Designing a nanobody against an HPt domain

The surface this nanobody covers is mostly helical, with a short stretch of loop, and it mixes hydrophobic side chains with polar and positively charged ones. It belongs to the target, an HPt domain-containing protein from Alphaproteobacteria. Every structure and binding effect described here is computed, and none is measured.

Target sequence: MADPMLAFMSEPLVDSKRIAALQGVMKPDALHRTIDAFRTAIDDRAAEIEAAMATGQHTDAVRLSHSIKGVSVNFGASRLGAISSRMEALLNDGDIDTAATLVEGLVEISEQTAAALKQVQDELGSG

Starting nanobody: QVQLQESGGGLVQPGGSLRLSCAASGTDFGLYYMGWYRQAPGKERELVASILYDLATRYAESVEGRFTISRDNVKNTLYLQMNSLKPEDTAMYYCRDEVSDSWGQGTQVTVSS

The predicted pose of the binder on its target:
């Protein structure tokens, strides 16, 4: 019997195979700049989703969740992608109460993802 | 190799609007992080707006509220909607793919009274 959050914990914060693929097609400094943009975007967007859910602006929450999902998949942020996908699906189905239960977890996973990506950047060096 | 082609520049009166387009082609990898830059005569090239996928990430302070960056992922086209144009917006505008460090050739925007 799994806590609803446990399904997301099986996904890595950062998928090393996806990062390796990006390193194969991106110059180091371009990868650095792109990861910086992603870290900034997810920090800002997670706060916006939290505020939107608190104020009943569910259309905004859907849009933001969809966008985070799309970006996350491309950068190997599989856990953030999974919870964002679930959030989007619940909101589209009108299950606002269940979606609301994920907000704290989404914020936490966003913060953990940004931190994990920062460590990846540090291991790559400055670009 | 990414190929970028800007269009939509021109001469416009103050207060007018223009929409710049940047068609992207020539690669199998996605265009994740892109931006619009501009360079006025005698000035350094500066960031105007940037976008990561469909999330705008930054606007220059001088254009915020007036310019909107967006993209069409199906057409691989980046846009810059420029409203309430001022003479200070006169510049050559460039599209950049931040991932590959590729630049377009530029499109001239001239705002004159």
């Amino acid at each position: 019997m799994a806590d609803p959050m446990l399904a997301f914990m099986s996904e890595p914060l950062v998928d090393s195979k996806r990062i390796a693929a990006l390193q194969g097609v991106m110059k180091p400094d371009a990868l650095h700049r792109t990861i910086d943009a992603f870290r900034t975007a997810i920090d800002d967007r997670a706060a916006e989703i939290e505020a939107a859910m608190a104020t009943g602006q569910h259309t905004d929450a859907v849009r933001l969740s969809h966008s985070i999902k799309g970006v996350s998949v491309n950068f190997g942020a599989s856990r953030l992608g999974a919870i964002s996908s679930r959030m989007e699906a619940l909101l589209n189905d009108g299950d606002i109460d269940t979606a609301a239960t994920l907000v704290e977890g989404l914020v936490e996973i966003s913060e953990q993802t940004a931190a994990a990506l920062k460590q990846v950047q540090d291991e790559l060096g400055s670009g | 190799q990414v190929q970028l082609q800007e269009s939509g520049g021109g001469l416009v009166q103050p207060g007018g609007s223009l929409r710049l387009s940047c068609a992207a082609s020539g690669t199998d990898f996605g265009l994740y992080y892109m931006g619009w830059y501009r360079q006025a005569p005698g000035k350094e090239r500066e960031l105007v707006a940037s976008i990561l996928y469909d999330l705008a990430t930054r606007y220059a302070e001088s254009v915020e509220g007036r310019f909107t960056i967006s993209r069409d992922n199906v057409k691989n086209t980046l846009y810059l909607q420029m409203n309430s144009l001022k003479p200070e917006d006169t510049a050559m505008y460039y599209c950049r793919d931040e991932v590959s460090d590729s630049w377009g050739q530029g499109t001239q925007v001239t705002v004159s009274s």

Residues are numbered sequentially along each chain, without an antibody numbering scheme. Each mutant is built on, and compared with, the best design so far, called the template. The first template is the starting nanobody, which has no reliably predicted position on the target.

1. With Tyr53 to Gly in the binding loop CDR2, the binder is expected to bind about as tightly as before. Glycine removes an aromatic side chain and makes the backbone more flexible, but neither form settles into a definite placement. The template is unchanged.

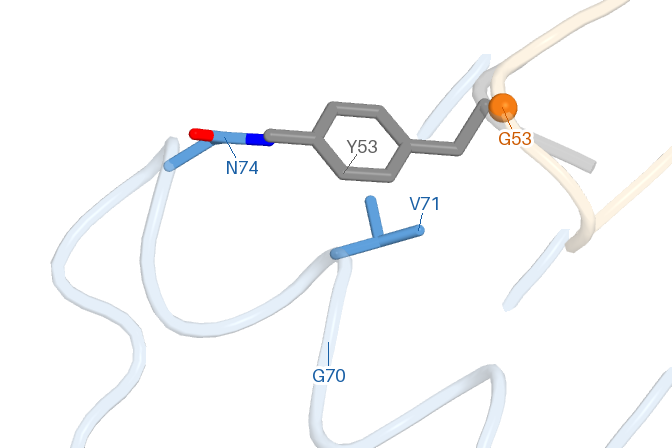
Tyr53 to Gly, with the old side chain in gray, the new residue in orange, and target residues Gly70, Val71 and Asn74 in blue. These views use one predicted model apiece and draw its polar contacts as dashes; some don't hold up in repeat predictions, and the text doesn't count them.

2. Against the target, the Tyr32 to Pro mutant in CDR1 is predicted to perform on a par with the template. Proline restricts the backbone, yet the binding arrangement remains uncertain, leaving no contacts to compare. Tyr32 stays.

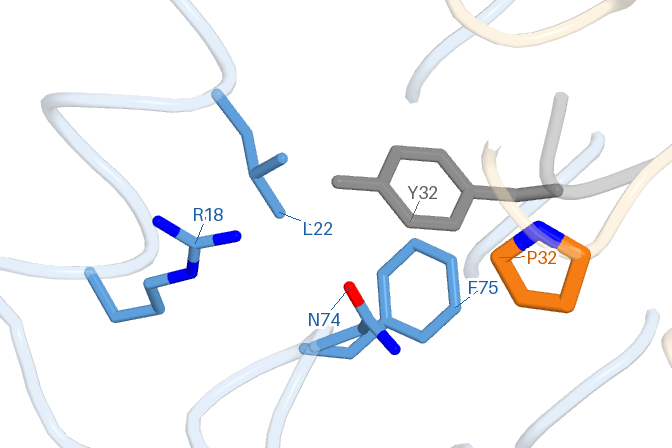
Tyr32 to Pro, shown with target residues Arg18, Leu22, Asn74 and Phe75.

3. The takeaway for Leu55 to Ile in CDR2 is that predicted binding holds steady. The side chain stays hydrophobic and branches closer to the backbone. With neither form reliably docked, this says little about which shape the target prefers, and leucine is retained.

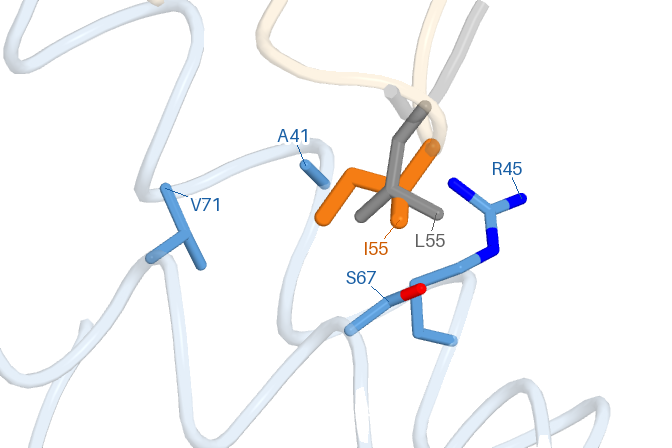
Leu55 to Ile, shown with target residues Ala41, Arg45, Ser67 and Val71.

4. The Val99 to Phe mutant, altered in CDR3, is modelled to grip the target about as tightly as the template. A larger hydrophobic surface is not enough here to establish a clear interface. The mutation is set aside.

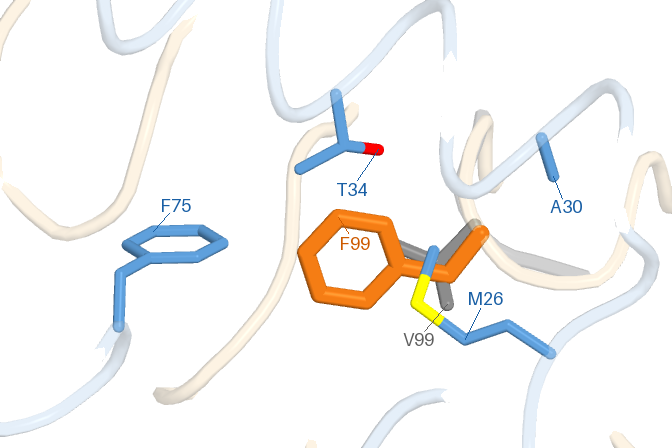
Val99 to Phe, shown with target residues Met26, Ala30, Thr34 and Phe75.

5. When Asp54 to Asn is applied in CDR2, predicted binding remains essentially unchanged. Asparagine removes a negative charge while keeping a similar shape, and the binder still lacks a dependable placement. Asp54 stays.

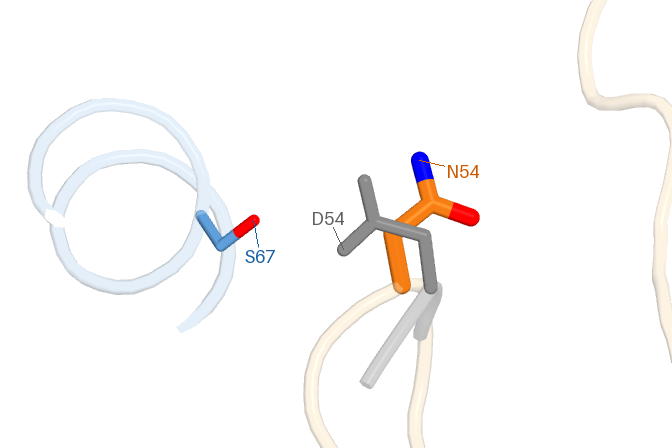
Asp54 to Asn, shown with target residue Ser67.

6. With Tyr53 to Arg in CDR2, the binder is expected to bind far more tightly. A well-defined complex now appears, in which Arg53 hydrogen-bonds to the backbone of the target's Gly70 and lies against Val71. Glycine leaves a helix backbone exposed, which may suit a polar side chain at this spot. Since the whole interface emerges at once, however, the gain cannot be assigned to these contacts alone. This mutant becomes the template.

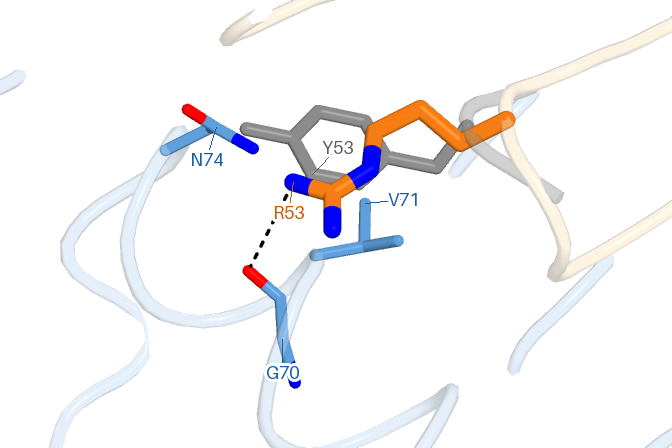
Tyr53 to Arg, shown with target residues Gly70, Val71 and Asn74.

7. Against the target, the Arg58 to His mutant in CDR2 is predicted to perform far worse than the template. Arg58 only grazes the target's Thr40, and the shorter histidine makes no lasting contact. The binder shifts, its Leu31 leaving the target's Asn74 and Phe75 and its Arg53 leaving Val71. So faint an original contact hardly explains the loss, and arginine may instead help maintain the binder's orientation. Arg58 is kept.

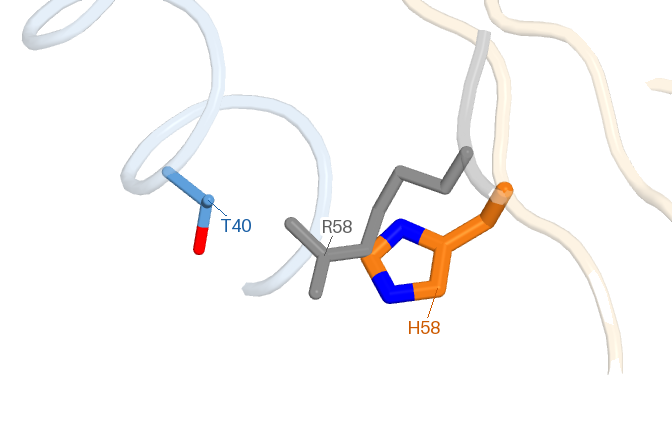
Arg58 to His, shown with target residue Thr40.

8. The takeaway for Glu98 to Asp in CDR3 is that predicted binding deteriorates sharply. Both acids form a salt bridge with the target's Arg33, but in the mutant the binder's Asp101 loses its own bridge to that arginine. The binder's Leu31 also parts from the target's Phe75, while its Tyr32 gains contact with Asn74. Aspartate is one carbon shorter, so it may reach Arg33 only at the expense of the surrounding geometry. Glu98 remains.

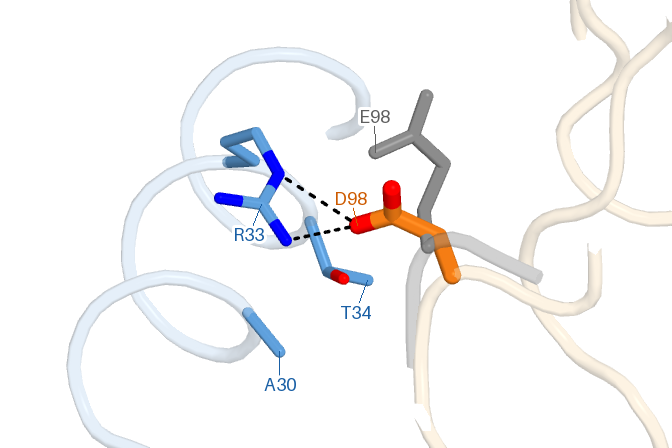
Glu98 to Asp, shown with target residues Ala30, Arg33 and Thr34.

9. The Tyr33 to Gly mutant, altered in CDR1, is modelled to grip the target far less tightly. The binder's tyrosine rests on the target's Arg33, Thr34 and Ala37, and without it the complex is no longer well defined. The ring probably provides a broad support against this helix, though glycine's flexibility could also unsettle the loop. The template keeps Tyr33.

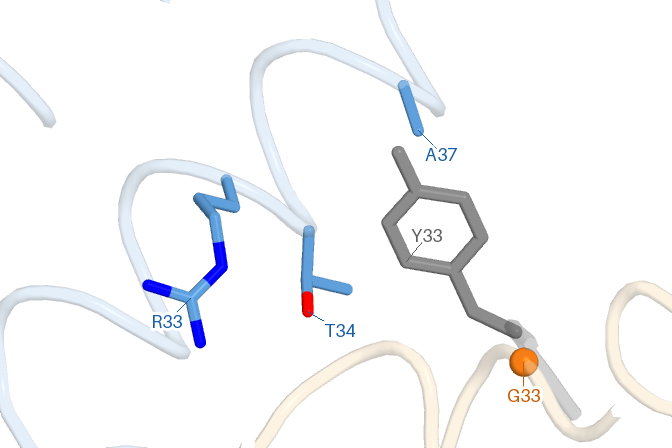
Binder Tyr33 to Gly, shown with target residues Arg33, Thr34 and Ala37.

10. When Glu98 to Met is applied in CDR3, predicted binding weakens greatly. The salt bridge disappears, and methionine merely brushes the target's Ala30, Arg33 and Thr34. The binder's Tyr32 gains packing and a hydrogen bond with the target's Asn74, while its Leu31 loses Asn74 and Phase-adjacent Phe75. Methionine offers length without charge, and aspartate offers charge with less reach, so this position seems to need both. Glu98 stays.

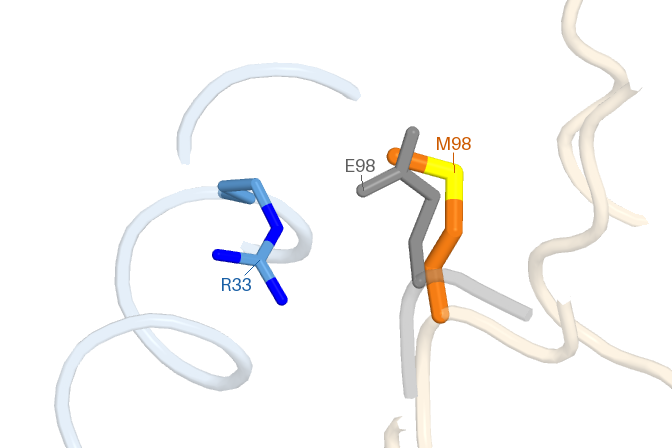
Glu98 to Met, shown with target residue Arg33.

11. With Tyr32 to Leu in CDR1, the binder is expected to bind more tightly. The template's tyrosine has no consistent contact, whereas leucine sits against the target's Asn74. The binder's Phe29 also gains the target's Leu22 and Val25, while its Leu31 gives up Asn74 and Phe75. A smaller, flexible side chain may let the loop bring Phe29 onto this hydrophobic patch. Evidently the Leu31 contacts can be traded away, so their loss need not explain the earlier declines. This mutant is the new template.

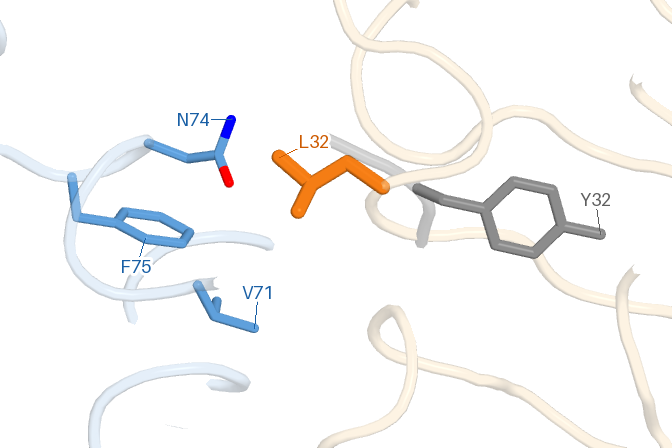
Tyr32 to Leu, shown with target residues Val71, Asn74 and Phe75.

12. Against the target, the Leu55 to Pro mutant in CDR2 is predicted to perform far worse than the template. Leucine nestles among the target's Phe38, Ala41, Arg45, Ser67, Ile68 and Val71, and its backbone hydrogen-bonds to Arg45. With proline, the binder has no reliable placement. Its short ring probably fills this pocket poorly and may distort the loop. The neutral result for isoleucine comes from an undocked template, so it does not show that the pocket accepts substitutes. Leu55 is retained.

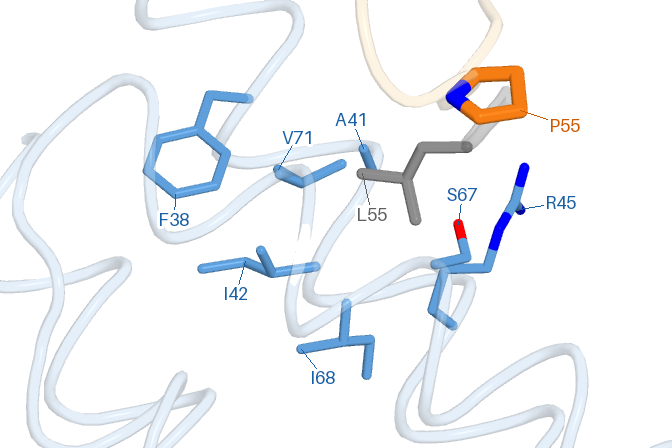
Leu55 to Pro, shown with target residues Phe38, Ala41, Ile42, Arg45, Ser67, Ile68 and Val71.

13. The takeaway for Arg53 to Ser in CDR2 is that predicted binding holds roughly steady. Arginine's hydrogen bond to the target's Gly70 and its packing against Gly70 and Val71 give way to a glancing contact with Val71, which the binder's Leu52 also stops touching. Arginine's particular contacts therefore look dispensable in this template. Simply removing tyrosine does not explain the earlier gain either, since glycine brings no benefit in the starting design. Arg53 stays.

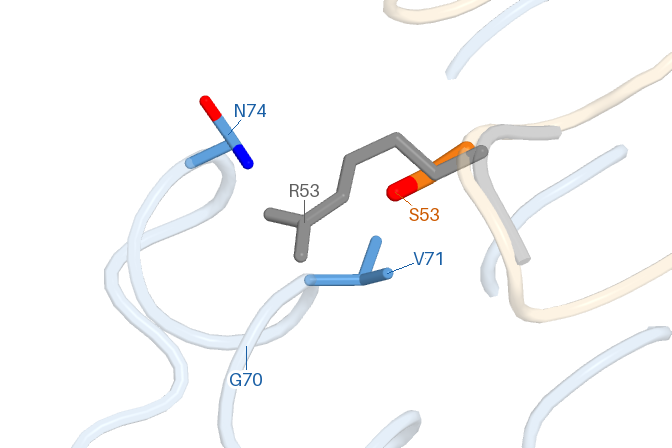
Arg53 to Ser, shown with target residues Gly70, Val71 and Asn74.

14. The Asp101 to Asn mutant, altered in CDR3, is modelled to grip the target less tightly. Aspartate forms a salt bridge with the target's Arg33, whereas asparagine makes only marginal contact with it. Because the side chains are so alike in size, the missing charge is the likely cause. The template keeps Asp101.

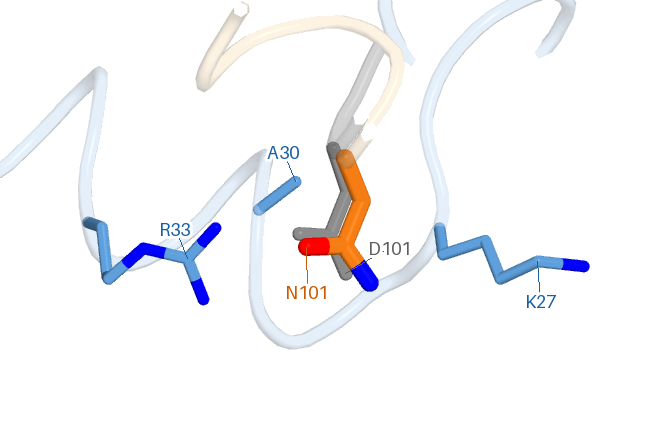
Asp101 to Asn, shown with target residues Lys27, Ala30 and Arg33.

15. When Asp28 to Ile is applied in CDR1, predicted binding strengthens. Aspartate makes no sustained contact, while isoleucine leans on the target's Val25, which the binder's Phe29 already touches. Replacing a charged group with a hydrophobic one plausibly extends this nonpolar patch. The mutation is carried into the template.

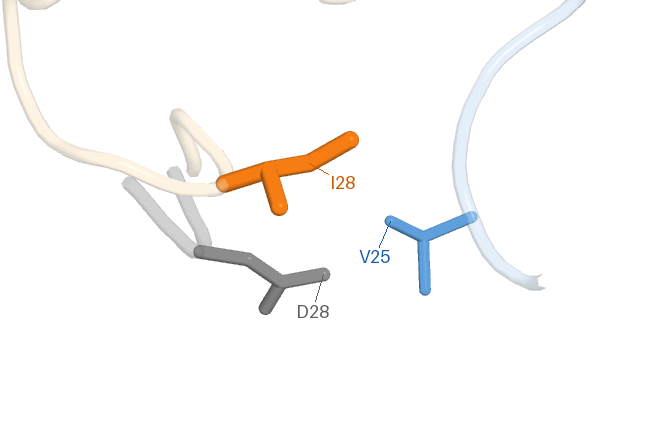
Asp28 to Ile, shown with target residue Val25.

16. With Arg96 to Tyr in CDR3, the binder is expected to bind less tightly. Arg96 lies near the target's like-charged Arg33, and tyrosine removes that apparent repulsion while scarcely touching it. Elsewhere, the binder's Leu32 gains the target's Phe75 and its Ala56 gains Ala41. However, its Ile28 loses Val25, and its Arg53 leaves Gly70 to hydrogen-bond with Asn74. Arg96 may help organize the nearby acidic residues of CDR3, though these mixed changes do not establish a cause. It stays in place.

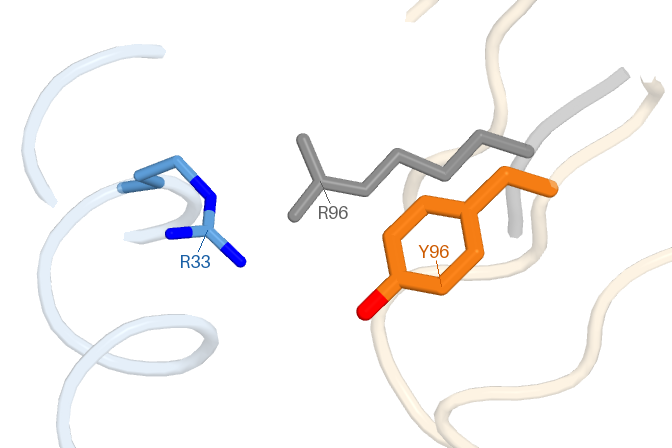
Arg96 to Tyr, shown with target residue Arg33.

The best design overall is the mutant from step 15, which combines Tyr53 to Arg, Tyr32 to Leu and Asp28 to Ile. It has a confidently modelled interface and is predicted to bind far better than the starting nanobody.

Final nanobody: QVQLQESGGGLVQPGGSLRLSCAASGTIFGLLYMGWYRQAPGKERELVASILRDLATRYAESVEGRFTISRDNVKNTLYLQMNSLKPEDTAMYYCRDEVSDSWGQGTQVTVSS

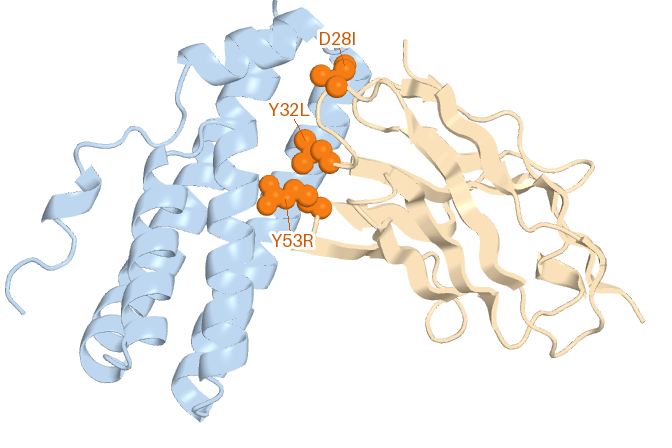
The whole final complex, with the target in pale blue, the binder in pale orange, and side chains that differ from the start as orange spheres.

The predictions favor a binder that combines hydrophobic packing with well-placed negative charge. In CDR2, they favor leucine at position 55, filling the pocket around the target's Phe38, Ile68 and Val71. Beside it, the binder's Leu52 adds packing and its Asp54 hydrogen-bonds to the target's Ser67. Position 53 does well with arginine, although serine serves about equally in the established interface.

In CDR1, the favored residues are tyrosine at 33 against the target's Thr34 and Ala37, leucine at 32 against Asn74, and hydrophobic side chains at 28 and 29 over the Leu22 and Val25 patch. In CDR3, the binder's Val99 rests on the target's Met26, and the target's Arg33 is best met by glutamate at 98 and aspartate at 101.

The predictions argue against shortening the acid at 98, neutralizing either of those acids, stripping the ring from 33, or putting proline at 55. They also favor keeping the binder's Arg58 and Arg96, whose replacements are costly even though their direct contacts look slight or unfavorable.